Q: What chemical problem does this site pose?

A: The target, a DUF4926 domain-containing protein, offers a mostly helical surface crowded with carboxylates, next to a short loop. An antibody must make up for the water it strips from those acids while fitting the nonpolar groups among them. All structures and binding effects here are computed, and none has been tested experimentally.

Q: The target sequence is: MNNMEIKRLLNHNLLAGIVERVHEDNLPVEICVGENKNGLVDVLFVYPDTFQDEFEPLMDGVFNEVFGPLEGGFEL

The starting antibody Fv is: VH: QVQLLESGAELARPGASVKLSCKASGYTFTLYAMQWVRQRPGQGLEWIGAIYPGDGNTRYSQKFKGKATLTADTSSSTASMQLSSLASEDSAVYYCARITQRRSYWGQGTSVTVSS VL: DIQMTQSPSSLSASLGGKVTITCKANQDIGIYLAWYQHKPGKGPRLLIYYASRLASGISSRFSGSGSGRDYSFSISNLEPEDAATYYCLQLKSTPYTFGGGTKLEIK

Predicted complex (target, then binder):
């Protein structure tokens, strides 16, 4: 079994939304939080490769709730 | 437990406006979008729009732009939808819902009747 | 905007049987598709998320499949309680959009 490690620079409100969903749904995602600099946070996500296909959907879902759609889409 | 309690039935005349409310409890109101859906008699479900209470950001189906206005009051954990310039076509049951990819919670529905 | 074409619009089936409902998107929506059950007087109930995953507390008689643009939803071993209207919902991007619905009657 392999763990995936993904770093993101996230808006702090987006991070809060992701943390909430990980807890509510008991998702197999470990979240390591760096410093908050002007509302942007360095975040390390660690999850098993069996969650790979759900990781980006989780990110996209929270992004769409927080910010709504951007023209041409928005990928982090 | 998550609960969404909607305001009571509305009876309105053509051209009037109504404001529907949805009181949320059992979760952090500012961390989830509140979504609005309607069902006209004998018709399917239609997505109206959503508001993110954390920052007030809204989005609407094109059909409902200019018809629906979404607001949220974080101090009372209440989302609201105003429907303007009511016509008979606006008679429907209106739901608030908290919809994520993996879960959904729905209000009981609010009936709006526009008398012709 | 993403449009969902759901078929059939109505369906009649016997107890113990199996039915299949389809939804087609006008653009790629990946796995971002849910299936809902809606009964009169109640709010919709989530059955399937991510196109194929069974929601918490939902019978394994319900199933979903598909990706990209074409999706199927099935109910096996039909019971009287399955009489309802079923909807797909795309959750790829706002505005979210429902399919037109399928009214299932059990004979």
């Amino acid at each position: 079994m392999n763990n995936m490690e993904i770093k993101r620079l996230l808006n702090h409100n987006l991070l809060a939304g992701i943390v909430e969903r990980v807890h509510e749904d008991n998702l197999p995602v470990e979240i390591c939080v760096g410093e908050n600099k002007n509302g942007l946070v360095d975040v390390l996500f660690v999850y098993p490769d069996t969650f790979q296909d759900e990781f980006e959907p989780l990110m996209d879902g929270v992004f769409n709730e927080v910010f709504g759609p951007l023209e041409g889409g928005f990928e982090l | 437990q998550v609960q969404l309690l909607e305001s009571g039935a509305e009876l309105a005349r053509p051209g009037a406006s109504v404001k529907l409310s949805c009181k949320a409890s059992g979760y952090t109101f500012t961390l989830y979008a509140m979504q609005w859906v309607r069902q006209r008699p004998g018709q399917g479900l239609e997505w109206i729009g959503a508001i993110y209470p954390g920052d007030g950001n809204t989005r609407y189906s094109q059909k409902f732009k200019g018809k629906a206005t979404l607001t949220a009051d974080t101090s009372s954990s209440t989302a609201s939808m105003q429907l303007s310039s009511l016509a008979s076509e606006d008679s429907a049951v209106y739901y608030c819902a908290r919809i994520t990819q993996r879960r959904s919670y729905w209000g009981q529905g609010t009936s709006v009747t526009v008398s012709s | 905007d993403i449009q969902m074409t759901q078929s059939p619009s109505s369906l009649s089936a016997s107890l113990g049987g199996k039915v299949t409902i389809t939804c087609k998107a006008n653009q790629d929506i990946g796995i971002y598709l849910a299936w809902y059950q809606h009964k009169p007087g109640k709010g919709p109930r989530l059955l399937i998320y991510y196109a194929s995953r069974l929601a918490s507390g939902i019978s394994s008689r319900f199933s979903g499949s598909g990706s990209g643009r074409d999706y199927s939803f099935s109910i096996s071993n039909l019971e009287p309680e399955d009489a309802a209207t079923y909807y797909c919902l795309q959750l790829k991007s706002t505005p979210y959009t429902f399919g037109g619905g399928t009214k299932l009657e059990i004979k």

How are residues labelled?

A: Numbering is sequential along each chain. Binder residues carry HC or LC, for heavy or light chain, and the rest belong to the target. Each trial is compared with the parent, the best design so far.

Q: HC Arg59 hydrogen-bonds to the Glu65 backbone and rests against Gly68. Should I prioritize HC Arg59Ile?

A: No, predicted binding falls sharply, and no reliable pose emerges. Isoleucine's side chain cannot donate a hydrogen bond, which probably matters in this parent.

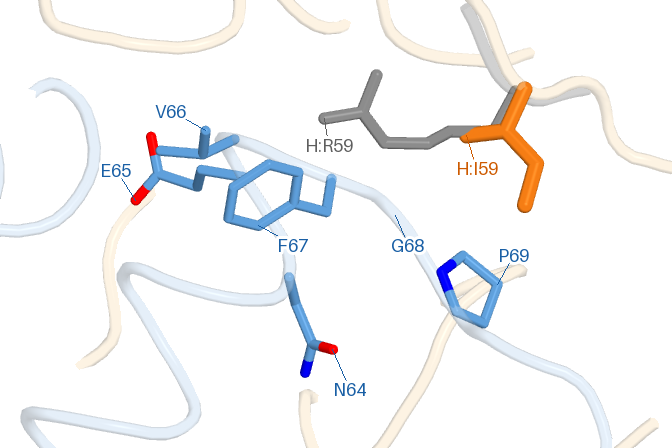
HC Arg59Ile overlaid on the parent's pose near Glu65 and Gly68, with the old side chain gray, the new one orange and target residues blue. Only one of the repeated predictions is pictured each time, with dashes for its possible hydrogen bonds; the text counts only contacts that most of the models share.

Q: HC Thr28 grazes Glu20, HC Asn57 hydrogen-bonds to the Val66 backbone, and HC Arg102 salt-bridges Asp25 and Glu54. With HC Thr28Ile, HC Asn57Asp and HC Arg102Lys, is the binder less sticky?

A: Yes, far less in the prediction, with no trustworthy pose. Aspartate adds negative charge near an acidic target, and lysine may span two carboxylates less well, but neither effect is isolated.

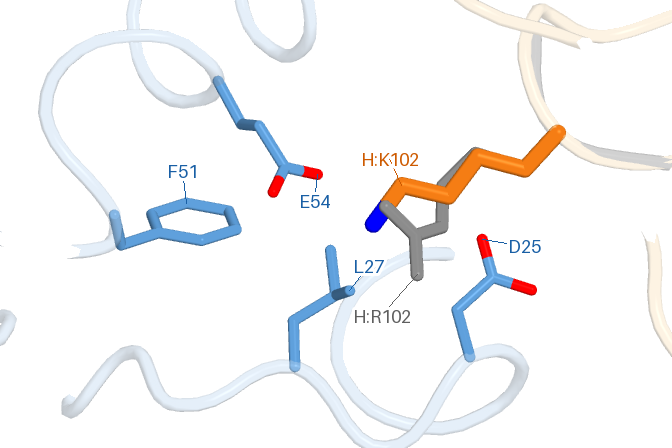
HC Arg102Lys overlaid on the parent's pose near Asp25 and Glu54.

Q: HC Tyr32 lies against Glu20 and Arg21 and hydrogen-bonds to Glu24, while the LC Lys92 backbone bonds to Asn64. My budget covers only improvements. Does HC Tyr32His with LC Lys92Tyr qualify?

A: It doesn't; computed binding is about flat. Histidine keeps the packing and hydrogen-bonds to Glu20 and Arg21 instead, while LC Tyr92 keeps the backbone bond. Nearby gains and losses may cancel, and another aromatic ring seems acceptable at HC 32.

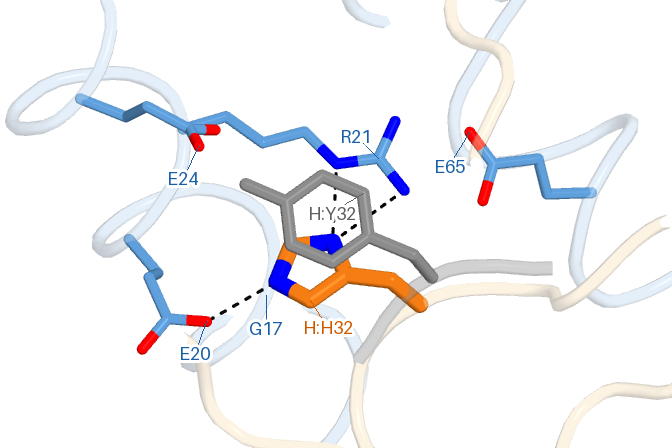
HC Tyr32His beside Glu20, Arg21 and Glu24.

Q: HC Ser104 has no steady target contact, and LC Thr94 only brushes Gly68 and Pro69. What do HC Ser104Ala and LC Thr94Asn do to the interaction?

A: They are predicted to tighten it, and this becomes the parent. LC Asn94 hydrogen-bonds to the Asn64 backbone and packs against Pro69, plausibly because its amide reaches farther than a hydroxyl. HC Ala104 makes no steady contact, though it could help indirectly.

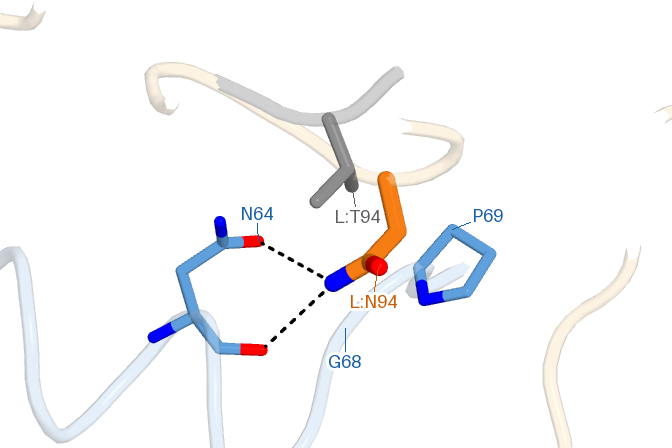
LC Thr94Asn beside Asn64, Gly68 and Pro69.

Q: LC Arg53 packs against Glu54 and forms a salt bridge with it. Does LC Arg53Lys deserve priority?

A: Not particularly; predicted binding is about unchanged, so the parent stays. Lysine keeps the packing without the salt bridge, so a nearby positive charge may suffice.

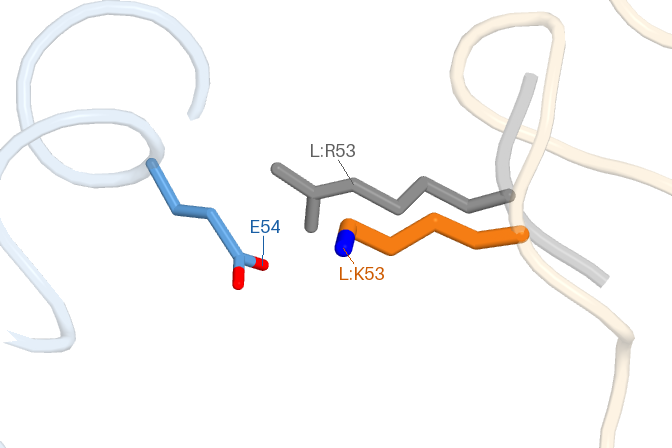
LC Arg53Lys beside Glu54.

Q: HC Leu31 touches Glu20 and bonds through its backbone to Arg21, and HC Arg98 salt-bridges Glu24. Do HC Leu31Phe and HC Arg98Gln make the binder less sticky?

A: Yes, the model makes it much less sticky and finds no dependable pose. Glutamine removes a countercharge for Glu24, and phenylalanine may crowd the helix; either could be responsible.

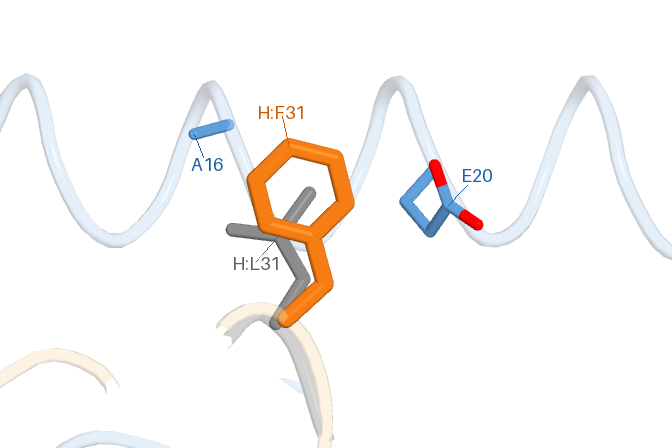
HC Leu31Phe overlaid on the parent's pose near Ala16 and Glu20.

Q: Besides HC Leu31 at Glu20 and Arg21, HC Ile99 skims Glu65 and LC Leu91 skims Asn64. Do HC Leu31Met, HC Ile99Tyr and LC Leu91Met earn a place in my budget?

A: They don't; expected binding drops steeply, leaving the pose uncertain. Residues with so little target contact may support the binder's own loops, but the contacts don't settle the cause.

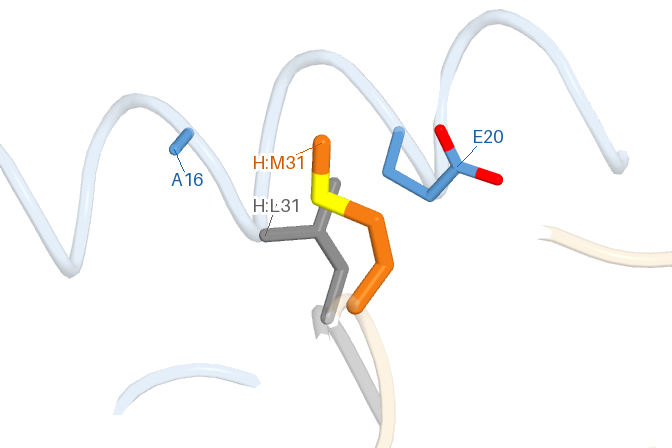
HC Leu31Met overlaid on the parent's pose near Ala16 and Glu20.

Q: HC Ala33 sits against Glu65 and hydrogen-bonds to it through its backbone, while LC Leu91 hardly reaches Asn64. Say what HC Ala33Val with LC Leu91Phe does.

A: It greatly loosens the modelled interaction and shifts the pose. HC Val33 still touches Glu65 but loses the hydrogen bond, LC Phe91 has no steady contact, and LC Asn94 loses its bond to Asn64. Extra bulk at either position may prevent a close approach.

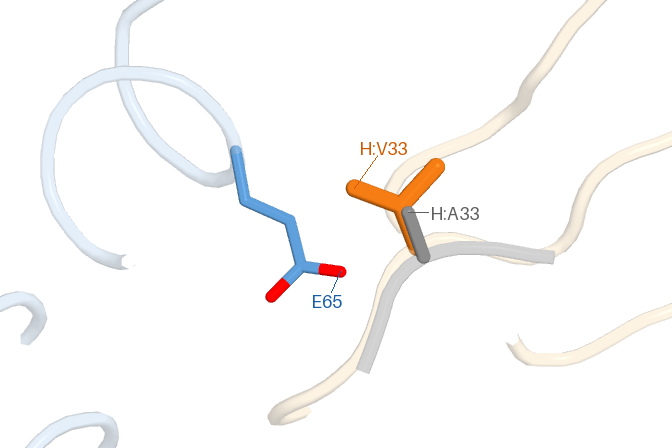
HC Ala33Val beside Glu65.

Q: HC Arg102 packs against Asp25, both it and LC Arg53 salt-bridge Glu54, and the LC Lys92 backbone bonds to Asn64. Should I prioritize HC Arg102Ser, LC Arg53Lys and LC Lys92Gln together?

A: No, predicted binding falls a long way, without a credible pose. LC Arg53Lys alone is neutral, so suspicion falls on the other two mutations, each of which removes a positive charge.

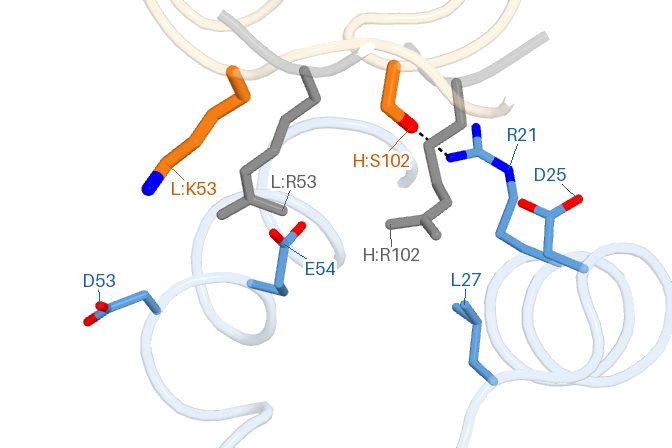
HC Arg102Ser and LC Arg53Lys near Asp25 and Glu54.

Q: LC Tyr32 contacts Pro57 and hydrogen-bonds to Asp60, LC Asn94 meets Asn64 and Pro69, and HC Arg102 meets Asp25 and Glu54. Is a variant with HC Arg102Ser, LC Tyr32Phe and LC Asn94Gly less sticky?

A: Yes, far less by prediction, and its pose is unresolved. Each mutation removes a polar group used at the interface, so the losses may add up.

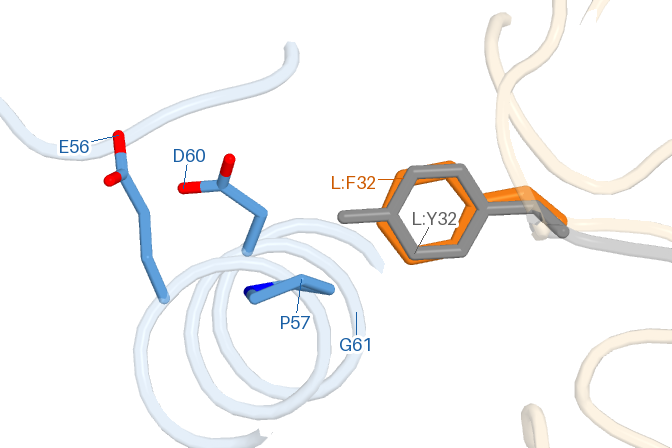
LC Tyr32Phe beside Pro57 and Asp60.

Q: HC Arg98 pairs with Glu24, and LC Ile31 leans on Pro57. Does HC Arg98Lys with LC Ile31Leu qualify as an improvement?

A: It doesn't; computed binding goes far down, with no firm pose. Charge and hydrophobicity are conserved, so shape probably matters, whether arginine's flat guanidinium or isoleucine's branching.

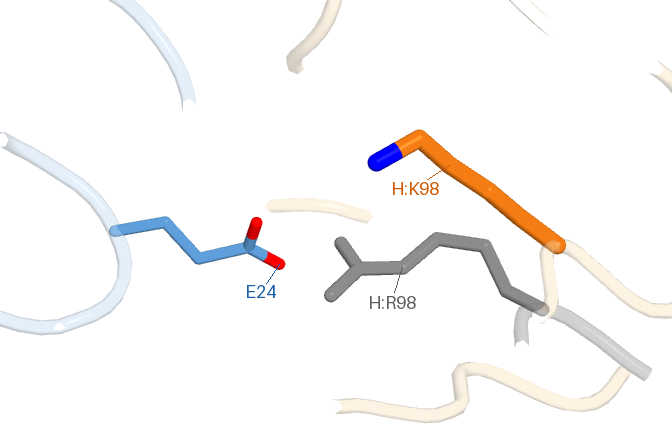
HC Arg98Lys beside Glu24.

Q: HC Tyr32 packs along Glu20 and Arg21 and bonds to Glu24. What does HC Tyr32Gln alone do to the interaction?

A: It is predicted to loosen it severely, and no convincing pose remains. Glutamine can hydrogen-bond, as histidine does, but lacks a ring, which suggests that flat, rigid packing matters here.

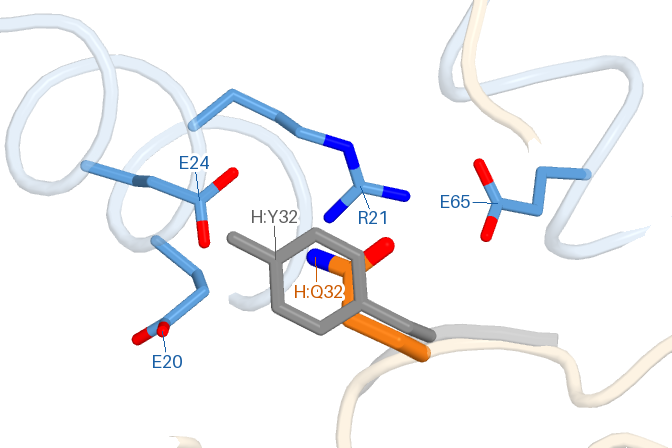
HC Tyr32Gln overlaid on the parent's pose near Glu20, Arg21 and Glu24.

Q: Along with those HC Tyr32 contacts, LC Leu91 grazes Asn64 and the LC Lys92 backbone bonds to it. Should HC Tyr32Ser, LC Leu91Phe and LC Lys92Asp be a priority?

A: No, expected binding is much weaker and the pose is unreliable. Losing the ring could be enough, though added bulk and a reversed charge may contribute.

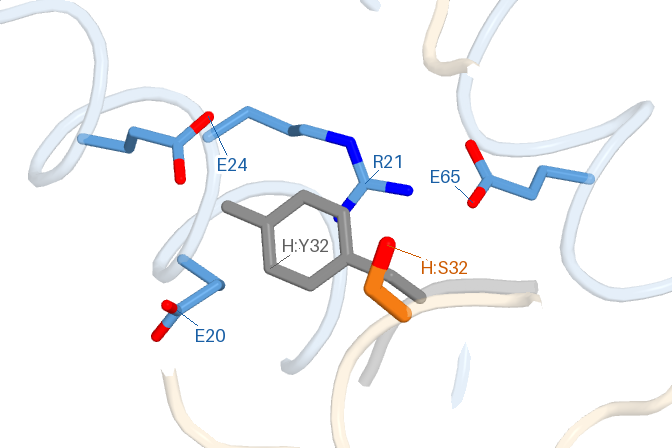
HC Tyr32Ser overlaid on the parent's pose near Glu20, Arg21 and Glu24.

Q: HC Tyr32 contacts Glu20, Arg21 and Glu24, HC Arg59 bonds to the Glu65 backbone, and LC Lys92 to Asn64. Do HC Tyr32Asp, HC Arg59Val and LC Lys92Thr reduce stickiness?

A: Yes, the binder is predicted to be less sticky, and it docks differently. HC Asp32 salt-bridges Arg8, HC Val59 touches Lys37 and Leu40, and the LC Thr92 backbone bonds to Lys7. The more negative binder may be a poorer match for the original acidic site.

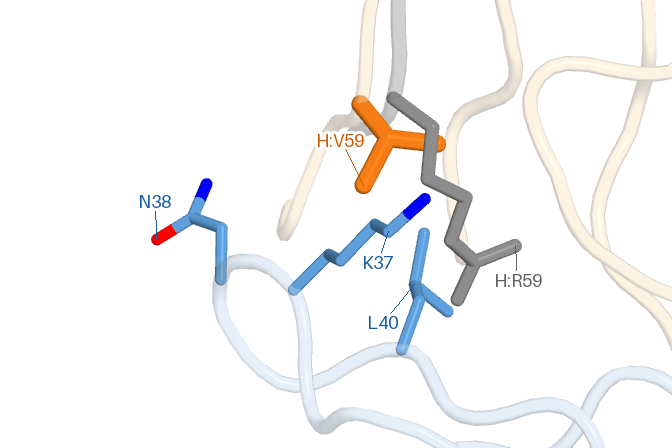
HC Arg59Val near Lys37 and Leu40, with the parent laid onto the variant's pose.

Q: HC Thr100 rests on Arg21, LC Ser93 has no steady contact, and LC Tyr96 brushes Asn64. Are HC Thr100Tyr, LC Ser93Leu and LC Tyr96Thr worth my budget?

A: They aren't; modelled binding drops heavily, with no secure pose. Tyrosine may be too large at HC 100, or losing the LC 96 ring may unsettle the loops.

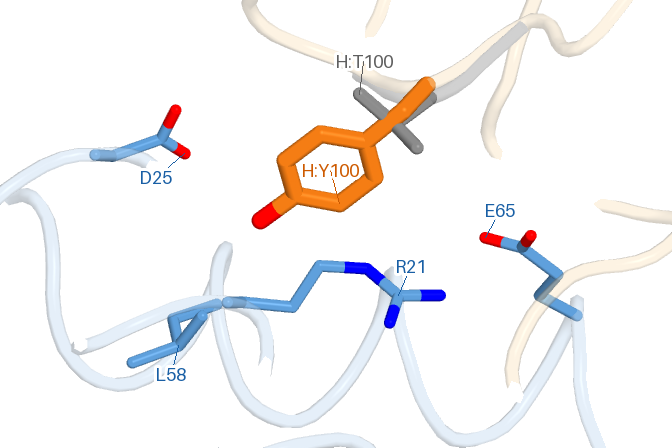
HC Thr100Tyr overlaid on the parent's pose near Arg21 and Glu65.

Q: LC Lys92 hydrogen-bonds to Asn64 through its backbone. Say what LC Lys92Arg does.

A: It tightens the predicted interaction and becomes the parent. LC Arg92 itself has no steady contact. HC Thr28 gains hydrogen bonds to Glu20 and HC Leu31 packs against Gly17, while the bonds from HC Tyr32 to Glu24 and LC Asn94 to Asn64 disappear, as does HC Tyr52's contact with Val66. These changes don't clearly explain the gain.

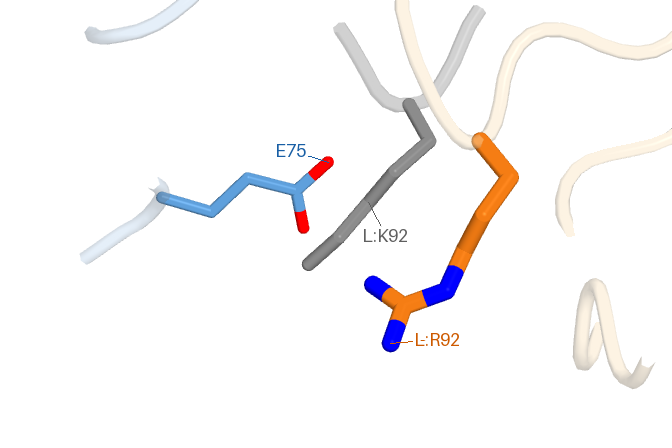
LC Lys92Arg with Glu75.

Q: In this parent, HC Asp55 hydrogen-bonds to the Gly68 backbone, HC Arg59 only grazes Pro69, and LC Arg53 salt-bridges Glu54. Should I prioritize HC Asp55Leu, HC Arg59Ile and LC Arg53Lys together?

A: Yes, predicted binding rises, and all three carry forward. HC Leu55 packs against Phe67, HC Ile59 against Pro69, and HC Asn57 gains a bond to the Phe67 backbone. LC Lys53 packs against Glu54 and keeps the salt bridge. Nonpolar side chains plausibly suit this patch, though no mutation can take sole credit. Unlike in the first trial, HC Arg59 has no hydrogen bond to lose, which may be why isoleucine now fits.

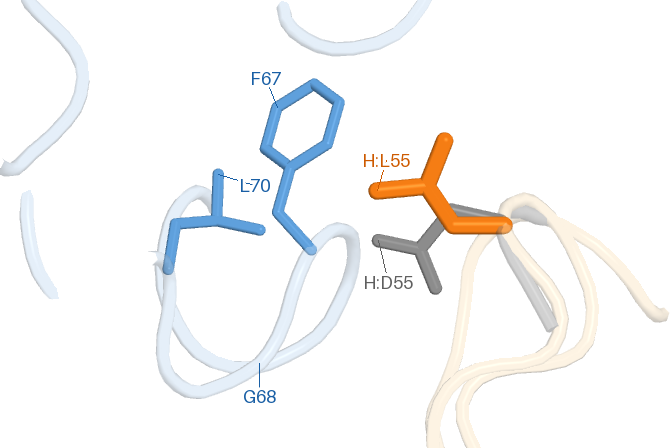
HC Asp55Leu beside Phe67, Gly68 and Leu70.

Q: HC Tyr32 now bonds to Glu20 and packs against it and Arg21, HC Tyr52 lies along Glu65, Phe67, Gly68 and Pro69, and the HC Gln101 backbone bonds to Glu65. Is the binder less sticky with HC Tyr32Pro, HC Tyr52Ser and HC Gln101Ser?

A: Yes, much less in the prediction, and no pose is reliable. Losing two aromatic faces probably costs packing, and proline may also distort its loop.

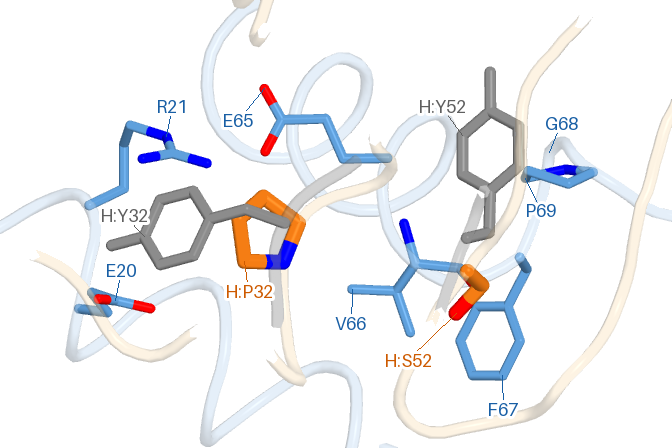
HC Tyr52Ser and HC Tyr32Pro near Glu20, Arg21, Phe67 and Pro69.

Q: Which design is best overall?

A: The current parent, carrying HC Asp55Leu, HC Arg59Ile, HC Ser104Ala, LC Arg53Lys, LC Lys92Arg and LC Thr94Asn. It is predicted to bind far better than the start, with a confidently modelled interface.

Its sequence is: VH: QVQLLESGAELARPGASVKLSCKASGYTFTLYAMQWVRQRPGQGLEWIGAIYPGLGNTIYSQKFKGKATLTADTSSSTASMQLSSLASEDSAVYYCARITQRRAYWGQGTSVTVSS VL: DIQMTQSPSSLSASLGGKVTITCKANQDIGIYLAWYQHKPGKGPRLLIYYASKLASGISSRFSGSGSGRDYSFSISNLEPEDAATYYCLQLRSNPYTFGGGTKLEIK

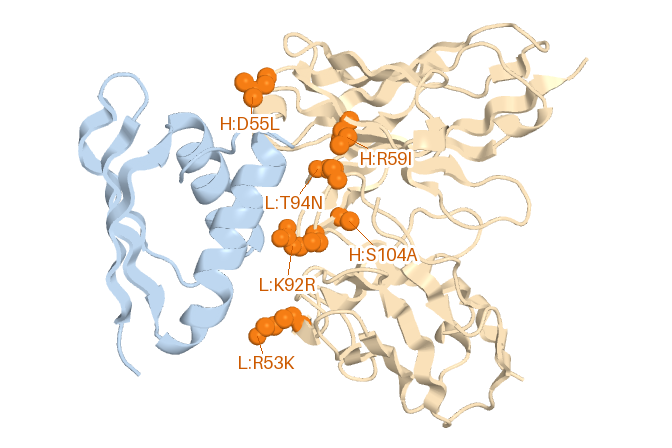
The whole final complex, with the target pale blue, the binder pale orange and side chains that differ from the start as orange spheres.

Q: What does this target want from a binder?

A: The predictions favor positive partners for its acids: HC Arg98 for Glu24, HC Arg103 for Asp25, and HC Arg102 and LC Lys53 for Glu54. They favor an aromatic ring at HC 32 against Glu20 and Arg21, with HC Thr28 and HC Leu31 alongside. Glu65 is held by the backbones of small HC Ala33 and of HC Gln101. Phe67 and Pro69 suit the nonpolar surfaces of HC Tyr52, HC Leu55 and HC Ile59, while LC Ile31 and LC Tyr50 cover Pro57. Arginine is preferred over lysine at LC 92, for unclear reasons.

The predictions disfavor losing the HC 32 ring, or replacing HC Arg59 while it still makes its hydrogen bond. They also caution against replacing HC Arg98 or HC Arg102, adding acids, or enlarging HC 33, HC 99, HC 100 or LC 91, although that evidence comes only from combined mutations.